The target was the BLUF domain-containing protein from Roseibacillus persicicus.

Target sequence: MIFGIAYTSLALTNFDDKSLQELSQAAAEKNKSLDITGYLYYDNQLFMQYLEGRKEDVEALMTAIKDDPRHRVFVAVPLARIEKRIFPNWSMRYLPDDLPFDEKITLEDELAQIFEMTMENNLHSDEVAEAILNVTQRIATLA

Starting binder sequence: DDELERRAQALLEPLQAILRQMGPDEVVFGDPNLSPDQRRRFRELLRYYFKYQRIIRRIKRARQ

In silico complex, binder last:
């Protein structure tokens, strides 16, 4: 039984390519130590991260993520119960690296739509969770 | 192009200012201390920020 959570945040500091590489490497190492897998997306001061693993470990990591002063989480959504990992081979897949051009555009549009859903009418968490799960599963199938 | 980037950048500071007023455990759309006016302002600013950034990305990528 796997617990999943996705969040979005806004960077409060500037990140360049070097600092993003360092951040992604440190996050992958920490995720590996906790047997947590998932992905991290960054573009234009916005982060989105998906985390999956043992519930207590994911929740503890989420608390540490919220305490990081380099950004502020403004949406956090637990996903439906997952029978097996969506990203079993990725302690953290960093996006947008290694995505085809057309897939990057599609992903960016889908993420923007999901962010608007989370803000628009305090929609049911089930609708938002389903949209996030669908994008997450699609990300897992990208080359 | 430079105008769109300037408009997008001008939206970032007010977004960050709203978020800096909140505690680290608070979430914009679940925080009882954030007023409905502040929540609406954050939503409006973020929608324009996404809109400008999406257009900018498509222009830059079309040039590649």
């Amino acid at each position: 039984m796997i617990f999943g959570i996705a969040y979005t945040s806004l960077a409060l500091t500037n990140f360049d390519d070097k600092s993003l590489q360092e951040l992604s490497q440190a996050a992958a190492e920490k995720n590996k130590s906790l047997d947590i897998t998932g992905y991290l997306y960054y573009d234009n001061q916005l982060f989105m991260q998906y985390l999956e693993g043992r519930k207590e470990d994911v929740e503890a990591l989420m608390t540490a993520i919220k305490d990081d002063p380099r950004h502020r989480v403004f949406v956090a959504v637990p996903l439906a119960r997952i029978e097996k990992r969506i990203f079993p081979n990725w302690s953290m897949r960093y996006l947008p690296d290694d995505l085809p051009f057309d897939e990057k555009i599609t992903l960016e549009d889908e993420l923007a739509q999901i962010f608007e859903m989370t803000m628009e009418n305090n929609l049911h968490s089930d609708e938002v969770a389903e949209a996030i799960l669908n994008v997450t599963q699609r990300i897992a199938t990208l080359a | 192009d430079d105008e769109l980037e300037r408009r997008a950048q001008a939206l970032l500071e007010p977004l960050q200012a709203i978020l800096r007023q909140m505690g680290p455990d608070e979430v914009v759309f679940g925080d009882p201390n954030l007023s409905p006016d502040q929540r609406r302002r954050f939503r409006e600013l973020l929608r324009y920020y996404f809109k400008y950034q999406r257009i900018i990305r498509r222009i830059k990528r079309a040039r590649q």

All structures and binding outcomes were predicted computationally, and none was measured.

With R20M, P24E and R43K in the binder, predicted binding weakened. Binder R20 and R43 had hydrogen-bonded to the backbone of target L12 and M119, respectively. Their replacements still touched those residues but lost the bonds, which may explain the decline. Binder position 24 remained peripheral.

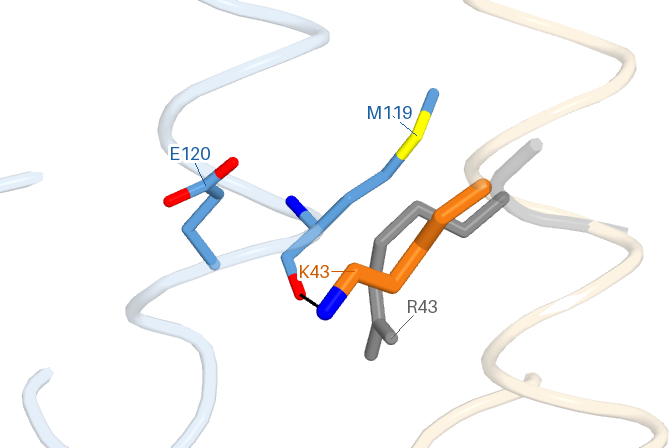
R43K near target M119 and E120, with the old side chain gray, the new one orange and target residues blue. Dashes in these pictures mark polar contacts in a single prediction; the description keeps to bonds found in a majority of the models.

Predicted affinity for the L19R, M22T and F29L mutant fell sharply, and it could not be placed reliably on the target. Binder L19 had rested against target L10, R72 and F74, where an arginine would plausibly be repelled by R72. Binder M22 had made a backbone hydrogen bond to target R72, and binder F29 had touched target M119.

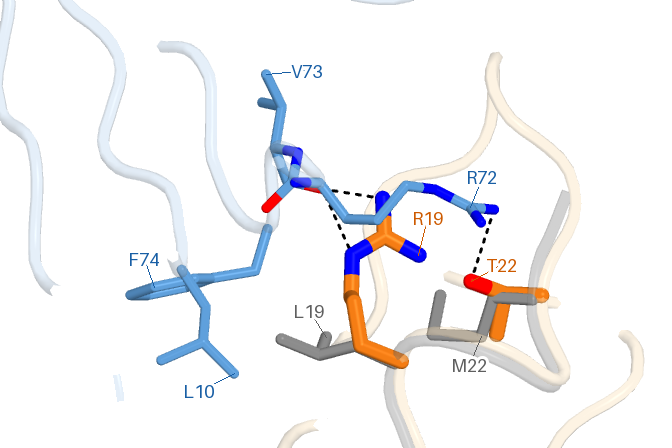
L19R and M22T with target L10, R72, V73 and F74.

When F42W, R43N and R57A were applied, modelled binding went down. Binder W42 stayed against target F74, but binder N43 only grazed target M119. Binder A57 touched target I105, giving up the arginine's salt bridges to target D43 and E108, perhaps with too little nonpolar surface to compensate.

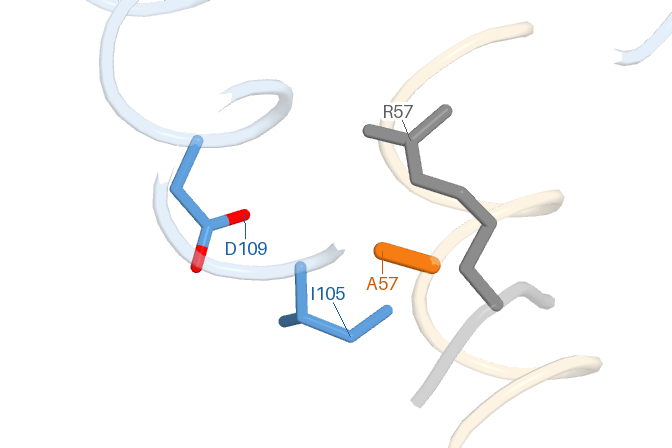
R57A near target I105 and D109, with the old binder superposed on the new pose.

The V27E, R43K and R54N mutant brought no clear predicted gain or loss, and the baseline stood. Binder E27 kept the contact with target F74, reached V75 and hydrogen-bonded to the A76 backbone. Binder K43 this time retained the bond to target M119, while position 54 still barely reached target D109.

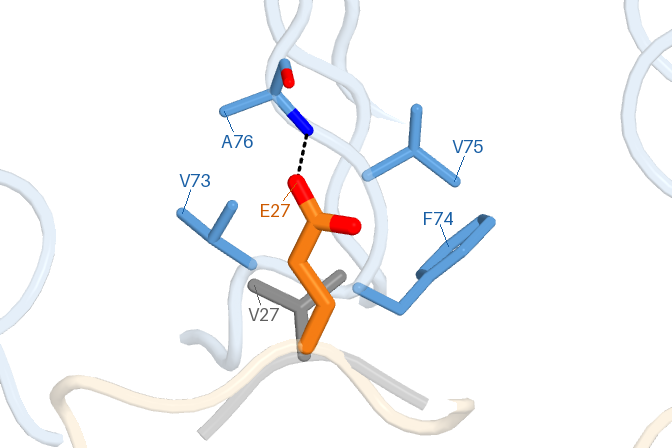
V27E beside target V73, F74, V75 and A76.

With P24V and Y49F, computed binding weakened. Removing the hydroxyl of binder Y49 removed its hydrogen bond to the target N44 backbone. The pose shifted, and the ring met target F74 and F115 as well as L46, suggesting that the hydroxyl had helped position the helix. Binder position 24 stayed marginal.

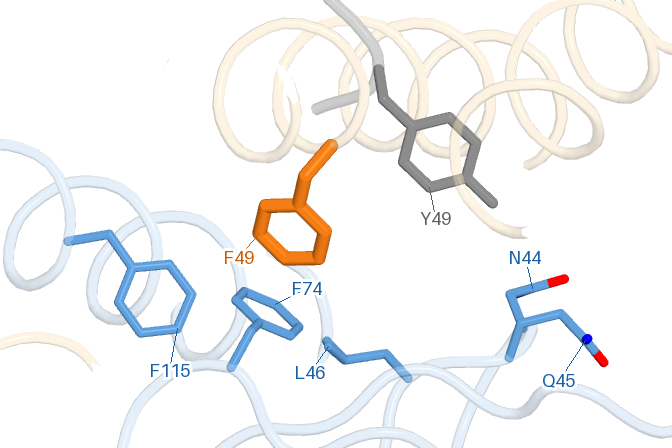
Y49F with target N44, Q45, L46, F74 and F115.

Predicted affinity for the L15A and E26V mutant dropped steeply, leaving no dependable pose. Binder L15 and E26 had only brushed target L10 and V73, respectively, so the contacts did not explain the loss.

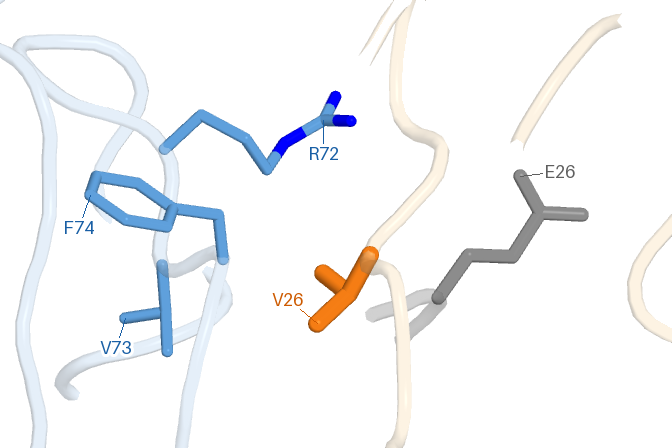
E26V near target R72, V73 and F74, with the mutant superposed on the baseline pose.

When P24K, R58A and R61E were introduced, expected binding went down. Binder A58 lost the salt bridge to target D109, and binder E61 lost that to target E108, retaining contact with F101. This acidic target helix probably favored positive partners. Binder K24 hardly engaged the target.

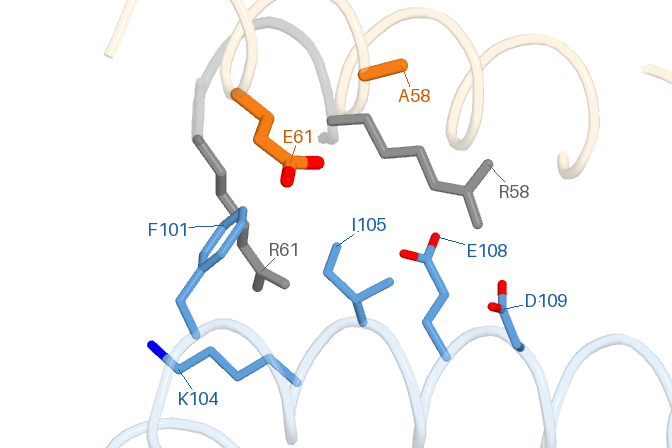
R61E and R58A with target F101, K104, I105, E108 and D109.

The L12V, R20E and R54Y mutant was predicted to bind far worse and had no reliable pose. Binder L12 had lain against target L10 and Q45, which a shorter valine might not reach. Glutamate could not donate the hydrogen bond from binder R20 to the backbone of target L12. Binder R54 had been peripheral.

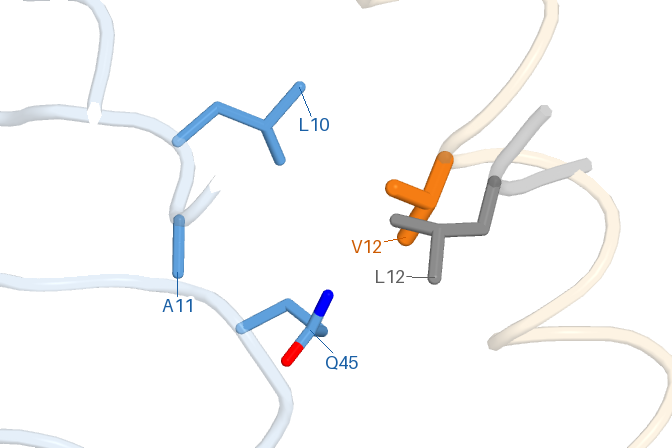
L12V with target L10, A11 and Q45.

With L11S, F29Y and R57I, predicted binding improved, and this mutant became the baseline. Binder I57 exchanged the salt bridges to target D43 and E108 for close contact with K104, I105 and E108. Isoleucine offers more nonpolar surface than the alanine tried earlier and may have fitted better, although its effect was not isolated. Binder Y29 stayed on target M119, binder S11 made no lasting contact, and binder Q9 gained a hydrogen bond to target N44.

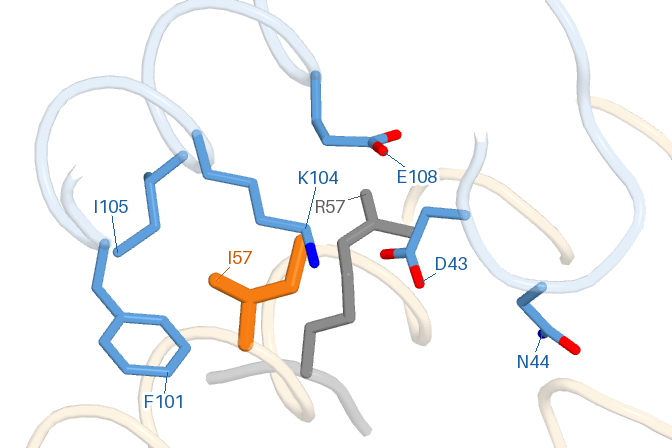
R57I with target D43, N44, F101, K104, I105 and E108.

Predicted affinity for the V28E, P32E and Q53L mutant went down. Binder Q53 had hydrogen-bonded to target D43 and N44, whereas leucine merely leaned on N44. Binder Q9 also lost its bond to that residue, so this patch seemed to need polar partners. Binder positions 28 and 32 made little or no contact before or after.

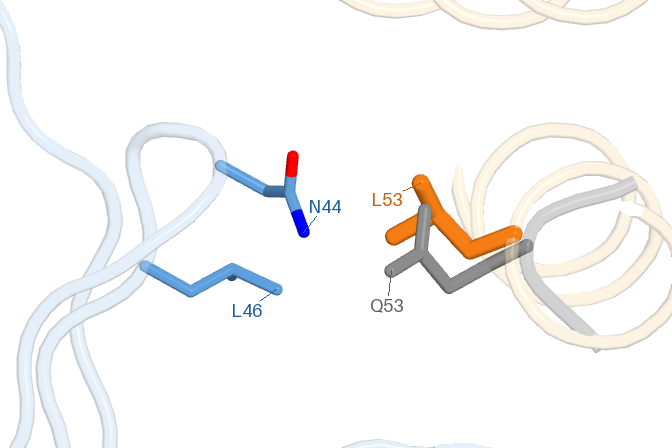
Q53L near target N44 and L46, with the old binder superposed on the new pose.

When L19I and V27I were applied, modelled binding fell sharply and no trustworthy pose emerged. Binder V27 had only skimmed target F74 and L123, whereas binder L19 had nestled against target L10, R72 and F74. Since isoleucine is similarly hydrophobic but branches nearer the backbone, shape may have mattered there.

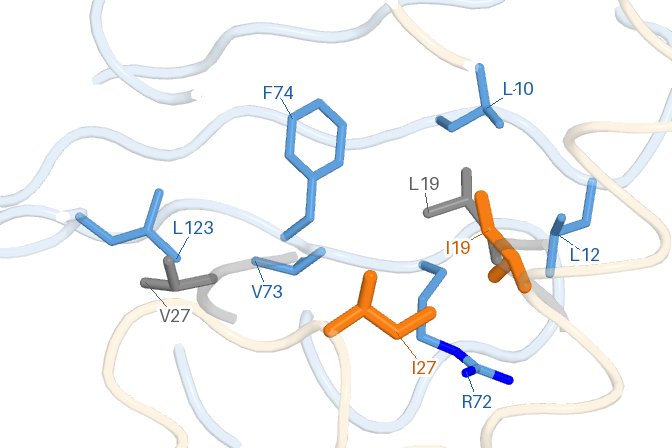
L19I and V27I with target L10, L12, R72, V73, F74 and L123.

The R43V, L46Y and R54Q mutant was expected to bind much worse. Binder V43 still touched target M119, and binder Y46 still touched target F74 and F115. Binder Q54 reduced a salt bridge with target D109 to a hydrogen bond. Binder Y49 lost its bond to the backbone of target D43, possibly because the bulky tyrosine at 46 disturbed the helix's seating.

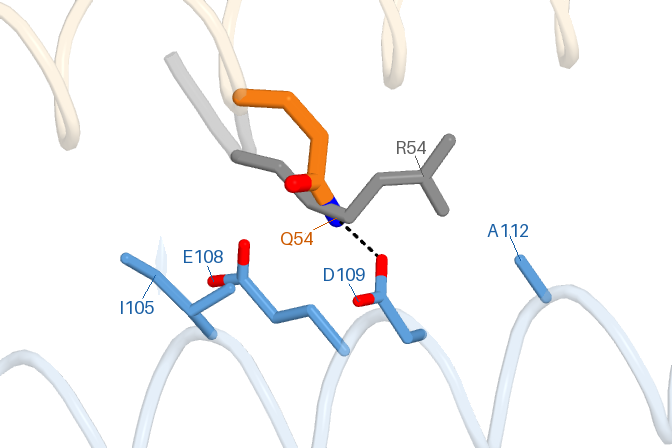
R54Q with target I105, E108, D109 and A112.

With E26A, P32E and L46M, computed binding improved, and all were carried forward. Binder M46 kept the contacts with target F74 and F115, and its flexible chain may have suited these rings. Binder A26 gave up contacts that E26 had made in the baseline with target K66, V75 and A76, and binder E32 stayed clear of the target. The contacts did not readily account for the gain.

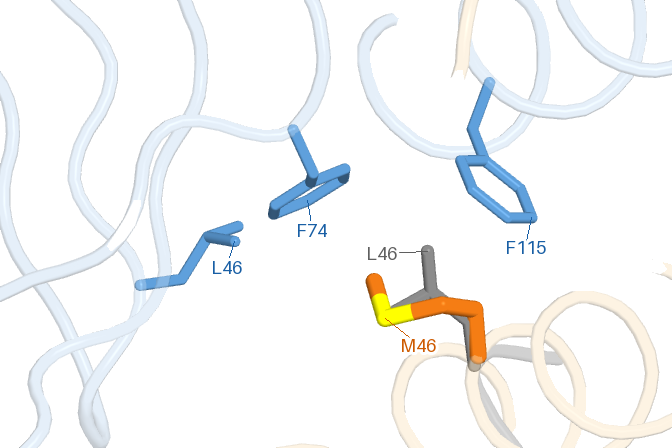
L46M with target L46, F74 and F115.

Predicted affinity for the V27L and R43D mutant went up, making it the baseline. Binder position 27 moved from target V75 to V73 and F74. Binder D43 still touched target M119 but lost the arginine's hydrogen bond to it and salt bridge to target E116. Binder Y29 now reached target F74, and binder G30 and R39 hydrogen-bonded to target N122, so a better-seated loop may have outweighed those losses.

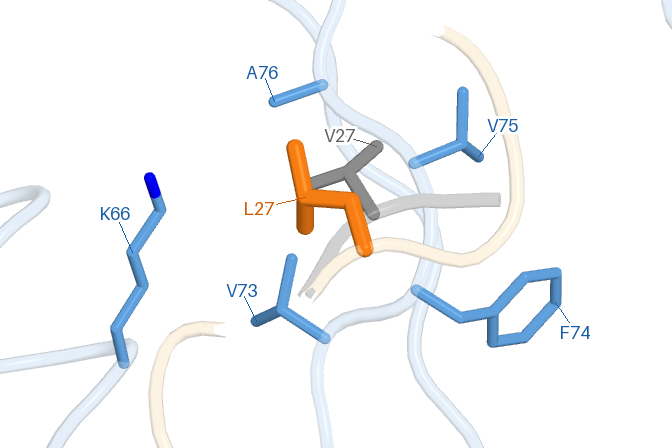
V27L with target K66, V73, F74, V75 and A76.

When L15M, R20E and D43L were introduced, expected binding fell steeply. Binder L43 spread over target F115, E116, M119 and E120, and binder M15 stayed on target L10. However, binder E20 lost hold of target L12, while binder Q16 and L19 left target L10 and Q16 lost its bond to target A11. Loosening of the first helix was a plausible cause.

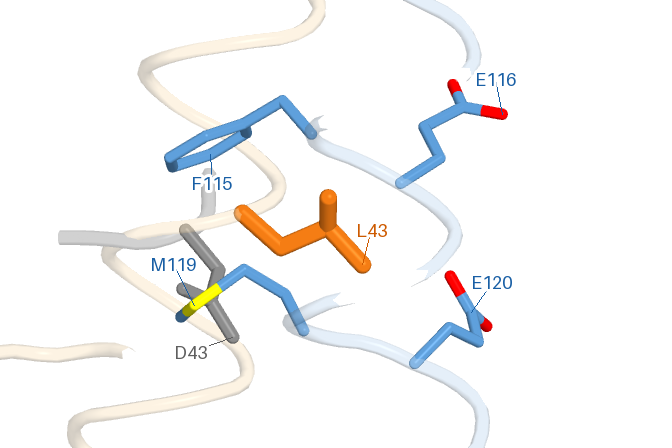
D43L with target F115, E116, M119 and E120.

The L15Y, Q16L and Y49H mutant was predicted to bind far worse, with no credible pose. Binder L15 had contacted target L10, where tyrosine may have been too large. Leucine could not reproduce the hydrogen bond from binder Q16 to the target A11 backbone, and histidine was perhaps too short to reach target D43 and N44 as binder Y49 had.

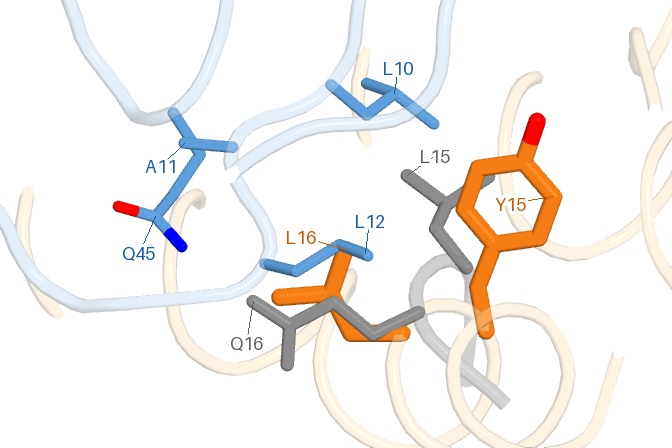
Q16L and L15Y with target L10, A11, L12 and Q45.

The best design carried L11S, E26A, V27L, F29Y, P32E, R43D, L46M and R57I. It had a confidently modelled interface and was predicted to bind far better than the starting binder.

Final binder sequence: DDELERRAQASLEPLQAILRQMGPDALVYGDENLSPDQRRRFDELMRYYFKYQRIIIRIKRARQ

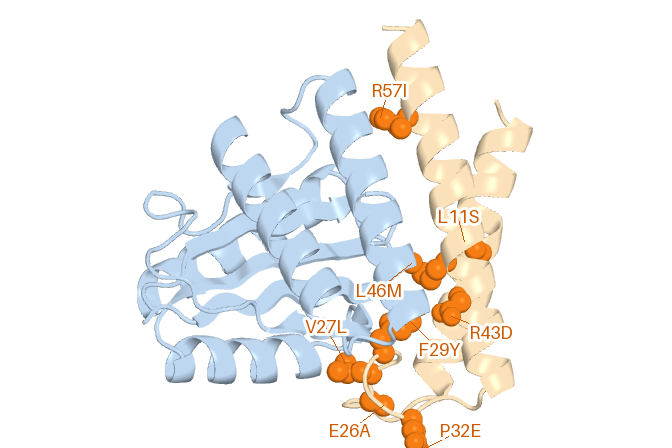
The final complex, with the target pale blue, the binder pale orange and side chains differing from the start as orange spheres.

Overall, the predictions favored hydrophobic cover of target F74, F115 and M119, supplied by binder L27, V28, Y29, F42, M46 and F50. Around target L10, L12 and Q45, they favored leucines at binder positions 12, 15 and 19, with Q16 and R20 donating hydrogen bonds to the target backbone. Target D43 and N44 were best met by polar groups, those of binder Y49 and Q53. Along the target's acidic helix, the preferred arrangement placed binder I57 against target I105, with binder arginines 47, 54, 58 and 61 pairing with target E116, D109 and D102.

Because changes came in groups, individual effects remained inferences. The predictions nevertheless argued against replacing binder L15 or L19, placing glutamate at 20 or 61, putting tyrosine at 46, or removing the hydrogen-bonding groups at 16, 49 and 53.